# A minibinder on the strand edge of toluene 4-monooxygenase protein B

The covered surface of the target, toluene 4-monooxygenase protein B from Actinomycetes, centred on an exposed strand edge bearing two leucines. To one side lay a nonpolar patch of prolines and leucines, and to the other a more polar rim with histidine and arginine.

Target sequence: MALLPLSAVFEHDFVSLLVAVDDADTVEVVGQKIAHHVVGRRLPASDAPVGIRHNGQVLAREARIGEAGVGPLDHVEAFFDE

Starting binder, 88 residues: SNKIKALKSKYELELVLVVEDEDGNEYYYVLVRDKDGKFYAYKISEEEAEELEEELGRPPAIVYVEDLEEENGVLVDLIKENGVFRFN

Computed backbone of the complex, before any changes:
Amino acid sequence: MALLPLSAVFEHDFVSLLVAVDDADTVEVVGQKIAHHVVGRRLPASDAPVGIRHNGQVLAREARIGEAGVGPLDHVEAFFDE
Amino acid sequence: SNKIKALKSKYELELVLVVEDEDGNEYYYVLVRDKDGKFYAYKISEEEAEELEEELGRPPAIVYVEDLEEENGVLVDLIKENGVFRFN
């Protein structure tokens, strides 16, 4: 329920985005929020779920992002989990 | 620059932001954090942004103006106030 700003890059993209999420959002929801800003600009749409890497580790989809150890302005990589 | 020195005396400088409008114009800000953990974005020049990017060792993050104006809750919620953005 607190605003959590992230520096996010989508896999195969080279542009980092500043994305604000709720620290109570699940990893799955965070991925969707990041994808919203990328799909239709530089990446084609996909039905695959969107995963998140933080410090080289893929986060559990159902985990809350703030409880998964992701802090303010941390860098994350989003990807289509195919 | 004197602006950068003043900001460093008051804030932790975190990240260069590039705000891009619908016409492709770019506007540069520095995202800063105060001692209470609150974030602000101050307008800077392109030259200041290049200097800070090298100093901070992080690539800039992009913010699209239409996302700010449309307010969808996914991109950074910034409140423009007196030439300064802050998180909502």
């Amino acid at each position: 329920m607190a605003l959590l700003p992230l520096s996010a890059v989508f896999e195969h993209d080279f542009v980092s985005l500043l994305v604000a999420v709720d620290d109570a959002d699940t990893v799955e929801v965070v991925g969707q929020k990041i994808a919203h800003h990328v799909v239709g600009r530089r990446l084609p749409a996909s039905d695959a779920p969107v995963g998140i890497r933080h410090n080289g580790q893929v986060l559990a989809r159902e985990a809350r992002i703030g409880e998964a150890g992701v802090g303010p302005l941390d860098h994350v990589e989003a990807f289509f989990d195919e | 620059s004197n602006k950068i020195k003043a900001l460093k005396s008051k804030y932790e400088l975190e990240l260069v932001l590039v705000v891009e409008d619908e016409d492709g114009n770019e506007y540069y800000y520095v995202l800063v954090r105060d001692k209470d953990g609150k974030f602000y974005a101050y307008k800077i020049s392109e030259e200041e942004a290049e200097e800070l990017e090298e100093e901070l060792g992080r690539p800039p993050a992009i913010v699209y103006v239409e996302d700010l104006e449309e307010e969808n809750g996914v991109l950074v919620d910034l409140i423009k106030e007196n030439g300064v953005f802050r998180f909502n």

All structures and binding effects here were computed, and none should be taken as an experimental result.

At the start, I62 in the binder's fourth strand formed backbone hydrogen bonds with target S16 and L18. Binder L17, A61 and V63 rested on target L18, while binder E14, L31 and F39 gathered around target L73. Binder Y64 and D67 met the rim at target R41 and H37, respectively. Each round mutated the template, meaning the best binder up to that point.

## The paired strands and their flanks

Introducing A61L in round 1 gave tighter predicted binding. The binder's alanine had touched target L17 and L18; leucine kept both and reached S7 and S16 as well. Elsewhere, binder L15 gained contact with target L73, and binder V74 with target L3. The longer nonpolar side chain probably filled space that a methyl group had left open. A61L entered the template.

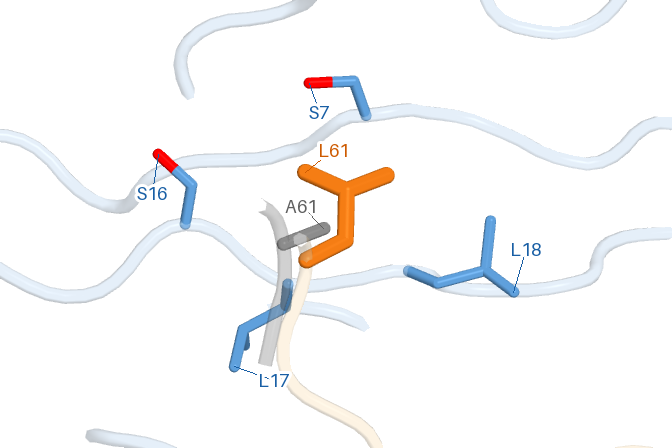
A61L beside target S7, S16, L17 and L18, with the old side chain gray, the new one orange and target residues blue, as in all close-ups. Dashes in these pictures mark polar contacts in a single prediction; the description keeps to bonds found in a majority of the models.

In round 2, E14Y+R33F+N72Y presumably made the binder far inferior to the template. Binder E14 had lain against target L73, binder R33 had grazed target P72, and binder N72 had no regular partner. Aromatic rings might seem suited to this nonpolar patch, but the variant could not be placed reliably on the target, and no single mutation could be blamed.

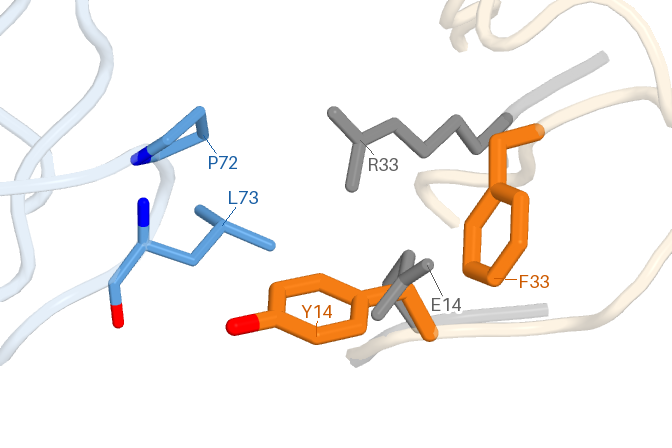
E14Y and R33F near target P72 and L73, with the variant laid onto the earlier pose.

Round 3 brought L31F+R33D+Y64L, and predicted affinity fell sharply, again without a trustworthy pose. In the template, binder L31 touched target L73, and binder Y64 lay on target L17 while hydrogen-bonding to target R42. Leucine could not supply that side-chain bond. Crowding by phenylalanine, or the charge reversal near target P72, may also have contributed.

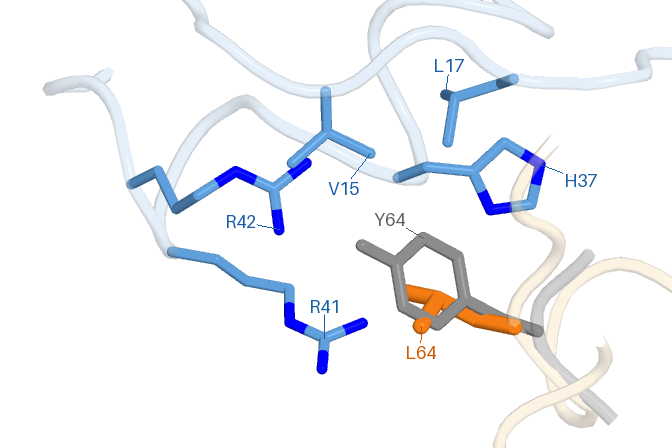
Y64L among target V15, L17, H37, R41 and R42, with the variant laid onto the earlier pose.

With L61T in round 4, modelled binding became much looser and no dependable complex emerged. The binder's leucine had spanned target S7, S16, L17 and L18. Lost bulk alone was an incomplete explanation, since the smaller alanine had supported a complex. Threonine's hydroxyl and its branch close to the backbone may have fitted poorly beside the target leucines.

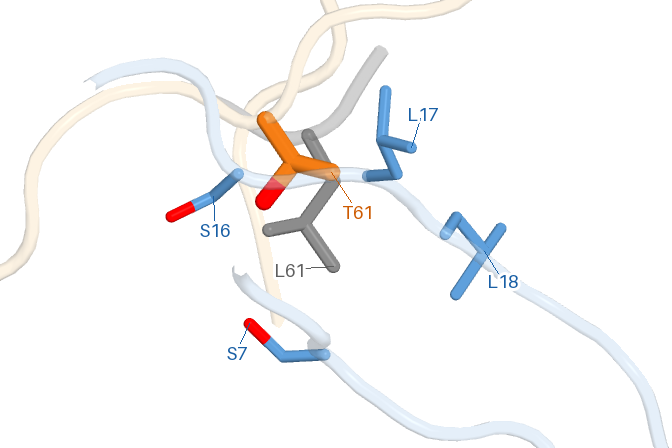
L61T beside target S7, S16, L17 and L18.

Round 5's L15W+I62M+D67T was predicted to make the binder superior to the template. Binder W15 kept the leucine's contact with target L73 and extended its broad ring to target S7. Binder M62 retained target V15 and the backbone bonds to S16 and L18, though it left L17. Binder T67 gave up the aspartate's hydrogen bond and packing with target H37.

The pose shifted, bringing binder F85 onto target L18 and A20. The salt bridge from binder E66 to target R41 disappeared, as did contacts of binder V74 with target L3 and binder L75 with target L18. New aromatic packing may have outweighed these losses, although the mutations were not tested separately. All three were kept.

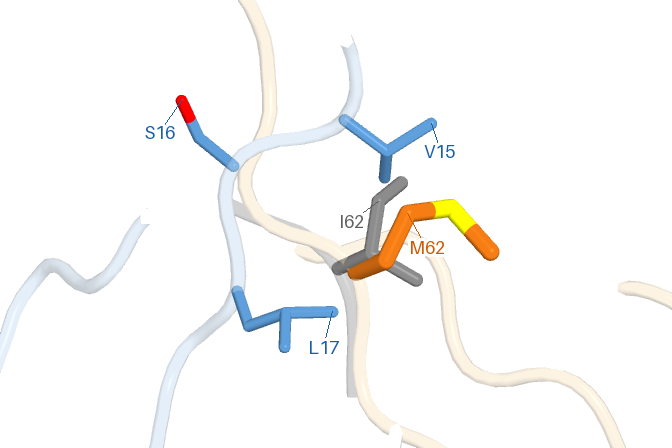
I62M beside target V15, S16 and L17.

## The periphery

Round 6 combined V16P+L78E+G83V, and computed affinity rose. None of the new binder side chains held a lasting contact with the target. The former G83 had only brushed target A20, and binder F85 now lost its contact with that residue. The contacts did not explain the gain, which might have come through the binder's own conformation. The set was carried forward.

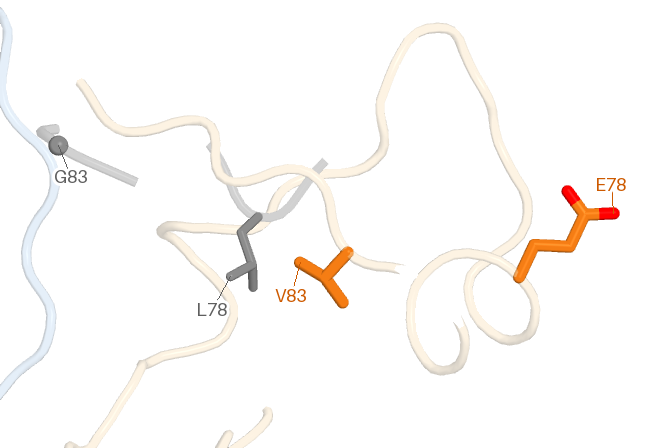
G83V and L78E, with the old binder laid onto the new pose and no target residue close enough to draw.

Adding E47D+I79G in round 7 tightened predicted binding. Binder position 47, in the second helix, and position 79, in a loop, lacked steady target contacts both before and after. The pose shifted, perhaps because glycine gave the loop more freedom, but no particular contact accounted for the improvement. Both mutations joined the template.

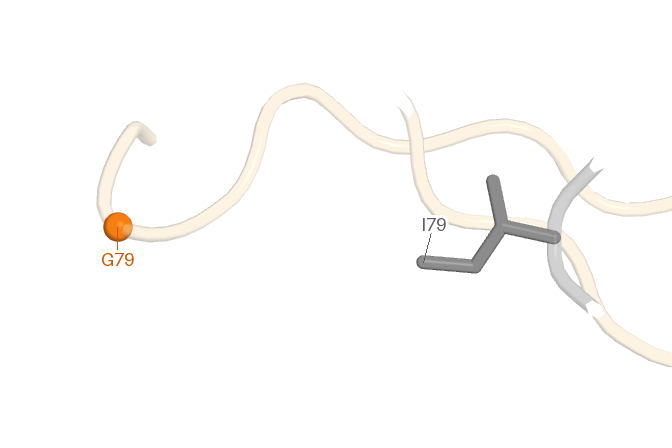
I79G, with the old binder laid onto the new pose and no target residue near enough to show.

## The face of the sheet

V63K, in round 8, presumably left the binder far weaker than the template. The binder's valine had sat against target L18, immediately beside the backbone pairing. Lysine would have brought a charge that is costly to bury against a leucine, a likely reason why no convincing bound arrangement was found.

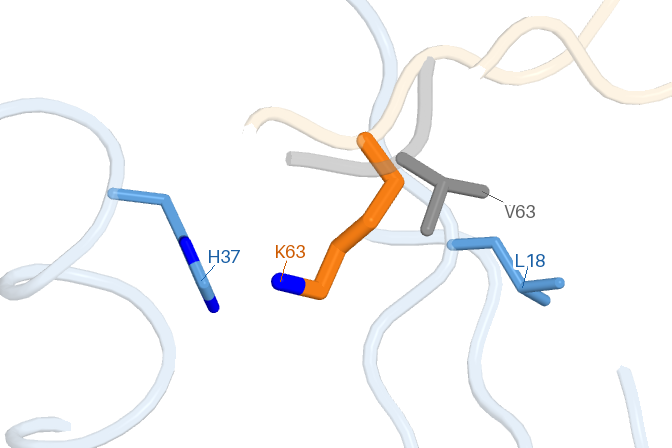
V63K near target L18 and H37, with the variant laid onto the earlier pose.

Round 9 tested E14L+V18L+V65P, which lowered predicted affinity. Binder L14 touched target L73 just as glutamate had, and binder positions 18 and 65 still had no regular partners. The salt bridge between binder E66 and target R41 returned, but binder F39 lost target P72 and L73. Proline may have distorted the fourth strand; in any case, the recovered salt bridge did not rescue the variant.

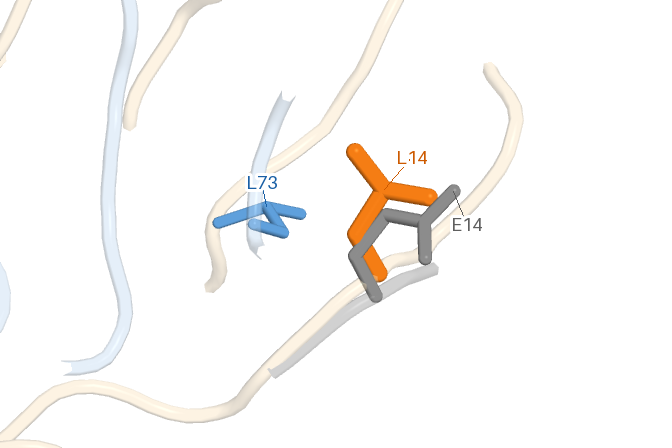
E14L against target L73.

Introducing L61W+F85W+R86S in round 10 greatly loosened modelled binding and left the pose unresolved. Binder L61 and F85 had both packed against target L18, while binder R86 had skimmed target L3. Two tryptophans around the same leucine may have overfilled the space, though neither was tried alone.

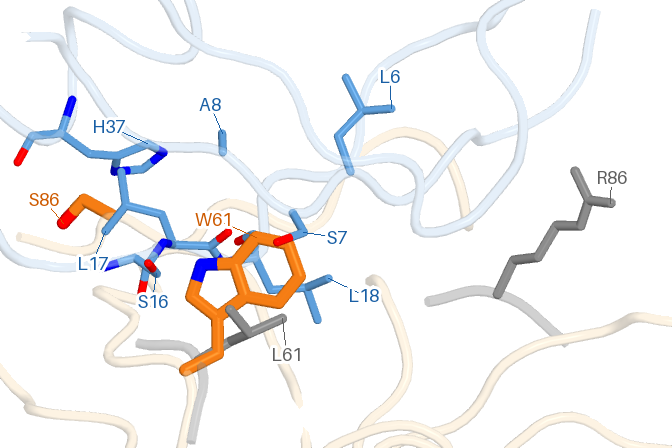
L61W and R86S with target L6, S7, A8, S16, L17, L18 and H37, the variant laid onto the earlier pose.

In round 11, S9E+L13D was expected to make the binder much worse than the template. Neither binder position, in the first helix and first strand respectively, contacted the target consistently in either form. Yet binder E14 lost target L73, and binder W15 and L61 both lost target S7. Replacing a strand leucine with aspartate, a poor strand former, plausibly unsettled the support for these side chains.

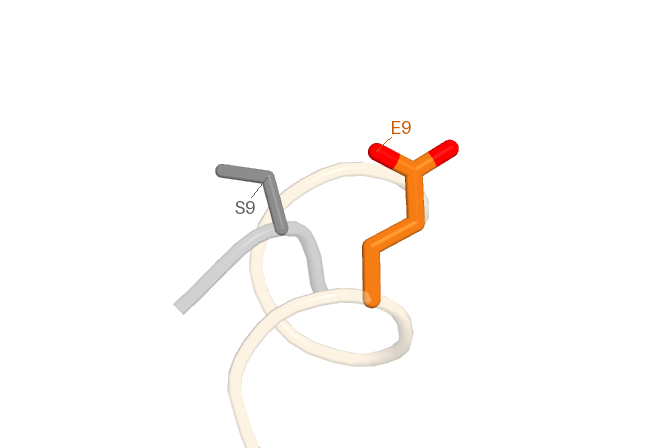
S9E, with no target residue close enough to draw.

Round 12 examined E14S+R33Q+P60K, and predicted affinity dropped steeply. The short serine at binder position 14 scarcely reached target L73, and binder Q33 lost the arginine's faint contact with target P72. Binder K60 grazed target S16 as proline had. Binder F39 left target P5, although binder F87 picked it up, binder T67 met target H37, and binder E66 paired with target R41. Thinner coverage around target L73 may have mattered more than these additions.

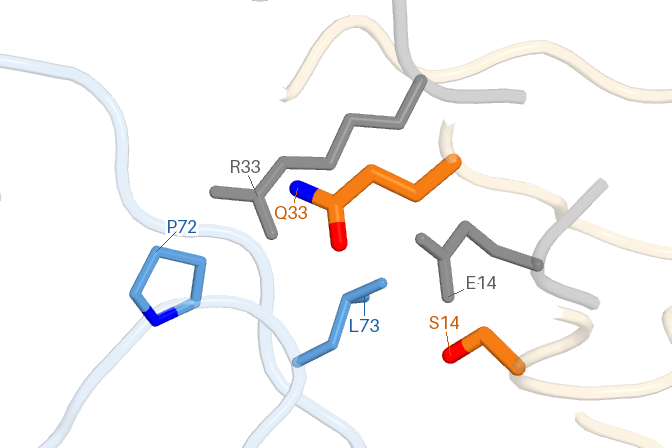
E14S and R33Q near target P72 and L73.

## The loops and the central leucine

With E22D+N72D in round 13, predicted binding held about steady. Both binder positions lay in loops and had no persistent target contact before or after, consistent with their tolerance of small polar changes. The template was unchanged.

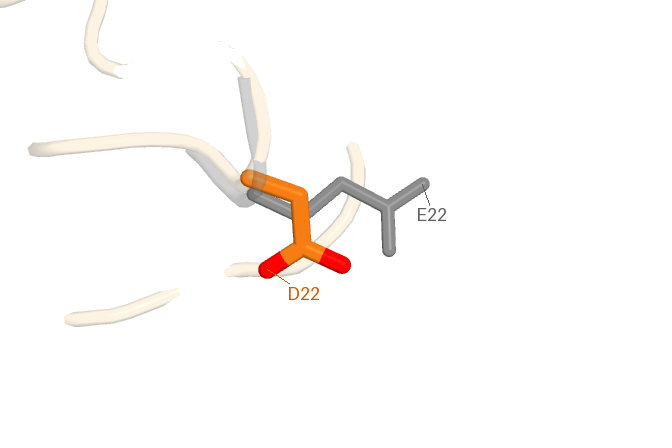
E22D, with no target residue within drawing range.

Round 14's L17W+N82F+V84A presumably rendered the binder far inferior to the template, and its placement was uncertain. Binder L17 had packed against target L18, binder V84 had just reached target A20, and binder N82 had no steady partner. Tryptophan may have crowded the cluster around target L18, but the loop mutations could not be ruled out.

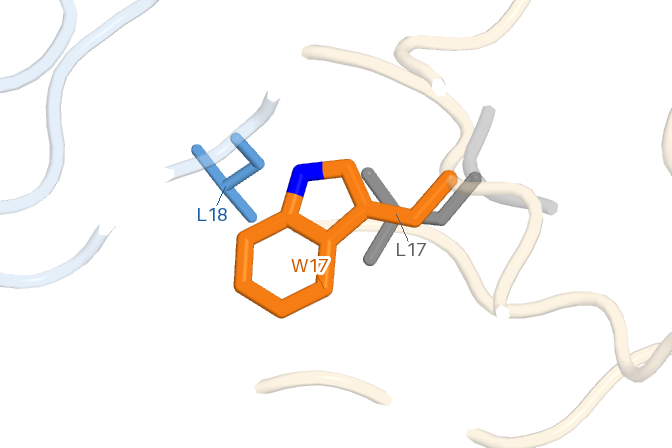
L17W beside target L18, with the variant laid onto the earlier pose.

Round 15 took E22D alone, and computed affinity neither rose nor fell appreciably. The binder's aspartate came marginally into contact with target R41, where glutamate had made no lasting contact. Such a glancing approach between opposite charges apparently offered little, and the mutation was not kept.

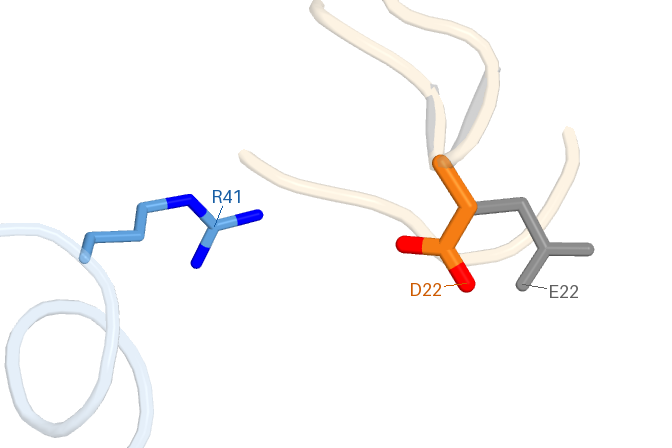
E22D near target R41.

## The strand edge and the nonpolar patch

Introducing E14S+W15T+L61P in round 16 produced far looser predicted binding. Binder S14 hardly met target L73, and binder T15 kept L73 but lost target S7. Binder P61 retained target S7, L17 and L18 but not S16. As the pose shifted, binder F39 left target P72 and binder Y64 left target H37, while binder R58 gained target H75. All three mutations shortened side chains at the interface, probably thinning its packing.

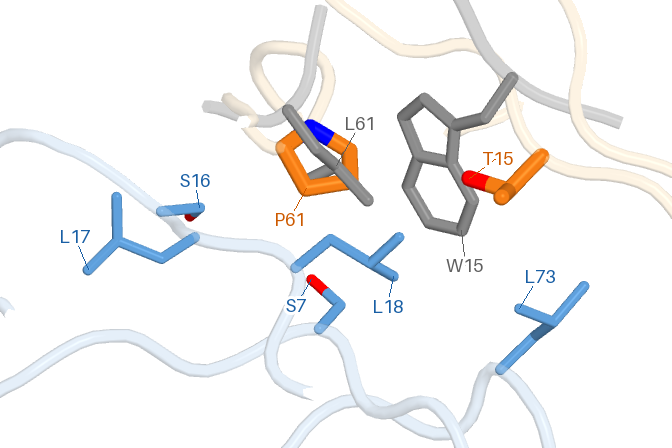
L61P and W15T among target S7, S16, L17, L18 and L73.

In round 17, L61P by itself was predicted to make the binder far inferior to the template. Proline kept target L17 and L18 but lost S7 and S16. Binder W15 gained target L18, while binder L31 lost target L73. Proline's constrained backbone and missing amide hydrogen may have disturbed the strand next to its pairing with the target. This mutation alone could therefore have accounted for the preceding round's decline.

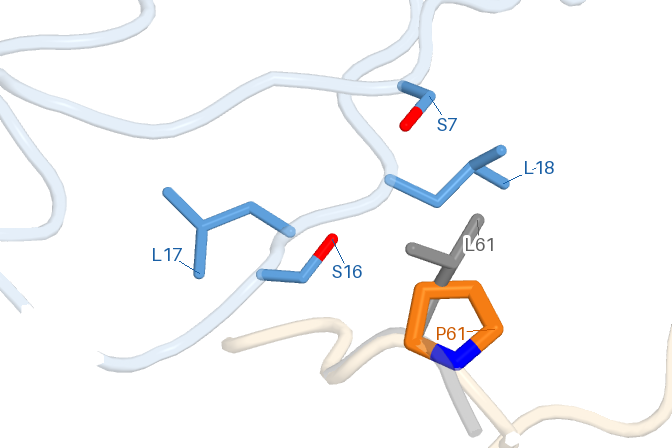
L61P beside target S7, S16, L17 and L18.

Round 18 tried F39L+R86V, and modelled affinity was greatly lowered. The binder's phenylalanine had bridged target P5, P72 and L73, whereas leucine reached only L73. Binder V86 also lost the arginine's slight contact with target L3. Aromatic faces stack well on proline rings, so losing that bridge was the likelier cause, though it was not isolated.

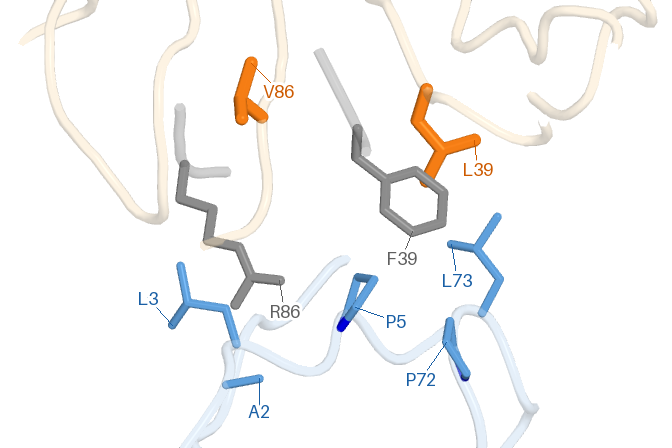
F39L and R86V with target A2, L3, P5, P72 and L73.

## The assembled interface

The best design was the template from round 7, carrying L15W+V16P+E47D+A61L+I62M+D67T+L78E+I79G+G83V. It was predicted to bind far better than the starting binder, with a confidently modelled interface.

Final binder: SNKIKALKSKYELEWPLVVEDEDGNEYYYVLVRDKDGKFYAYKISEDEAEELEEELGRPPLMVYVETLEEENGVLVDEGKENVVFRFN

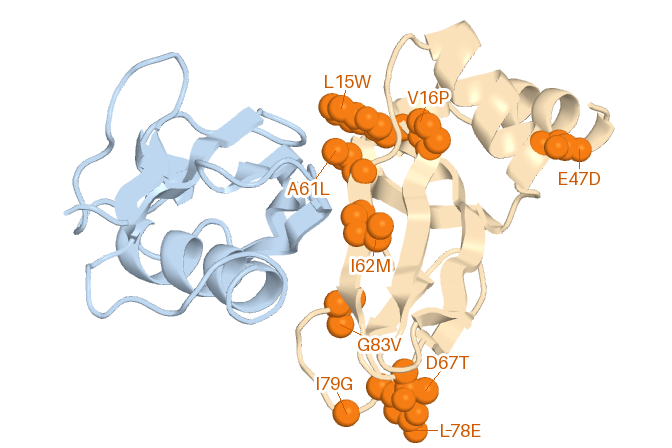
The whole final complex, with the target pale blue, the binder pale orange and side chains that differ from the start as orange spheres.

## What the target wants

The predictions favored a binder strand paired through the backbone of position 62 with target S16 and L18, surrounded by closely fitted nonpolar side chains. The clearest evidence was for leucine at binder position 61, which outperformed alanine, threonine and proline, and for valine over lysine at 63. Binder L17, L31 and F85 completed the enclosure of target L18.

On the flanks, where the evidence came from combined mutations, the favored binder had aromatic residues: W15 across target S7 and L73, F39 across target P5, P72 and L73, and Y64 on target L17, H37 and R41, with a hydrogen bond to R42. Binder E14 provided enough length to reach target L73.

The predictions argued against charge beside target L18 and proline in the pairing strand and, less conclusively, against oversized rings in the central cluster or smaller side chains around target L73. Salt bridges at the rim did not make up for lost packing. Positions away from the target still deserved care, since changes there accompanied both predicted gains and a large predicted loss.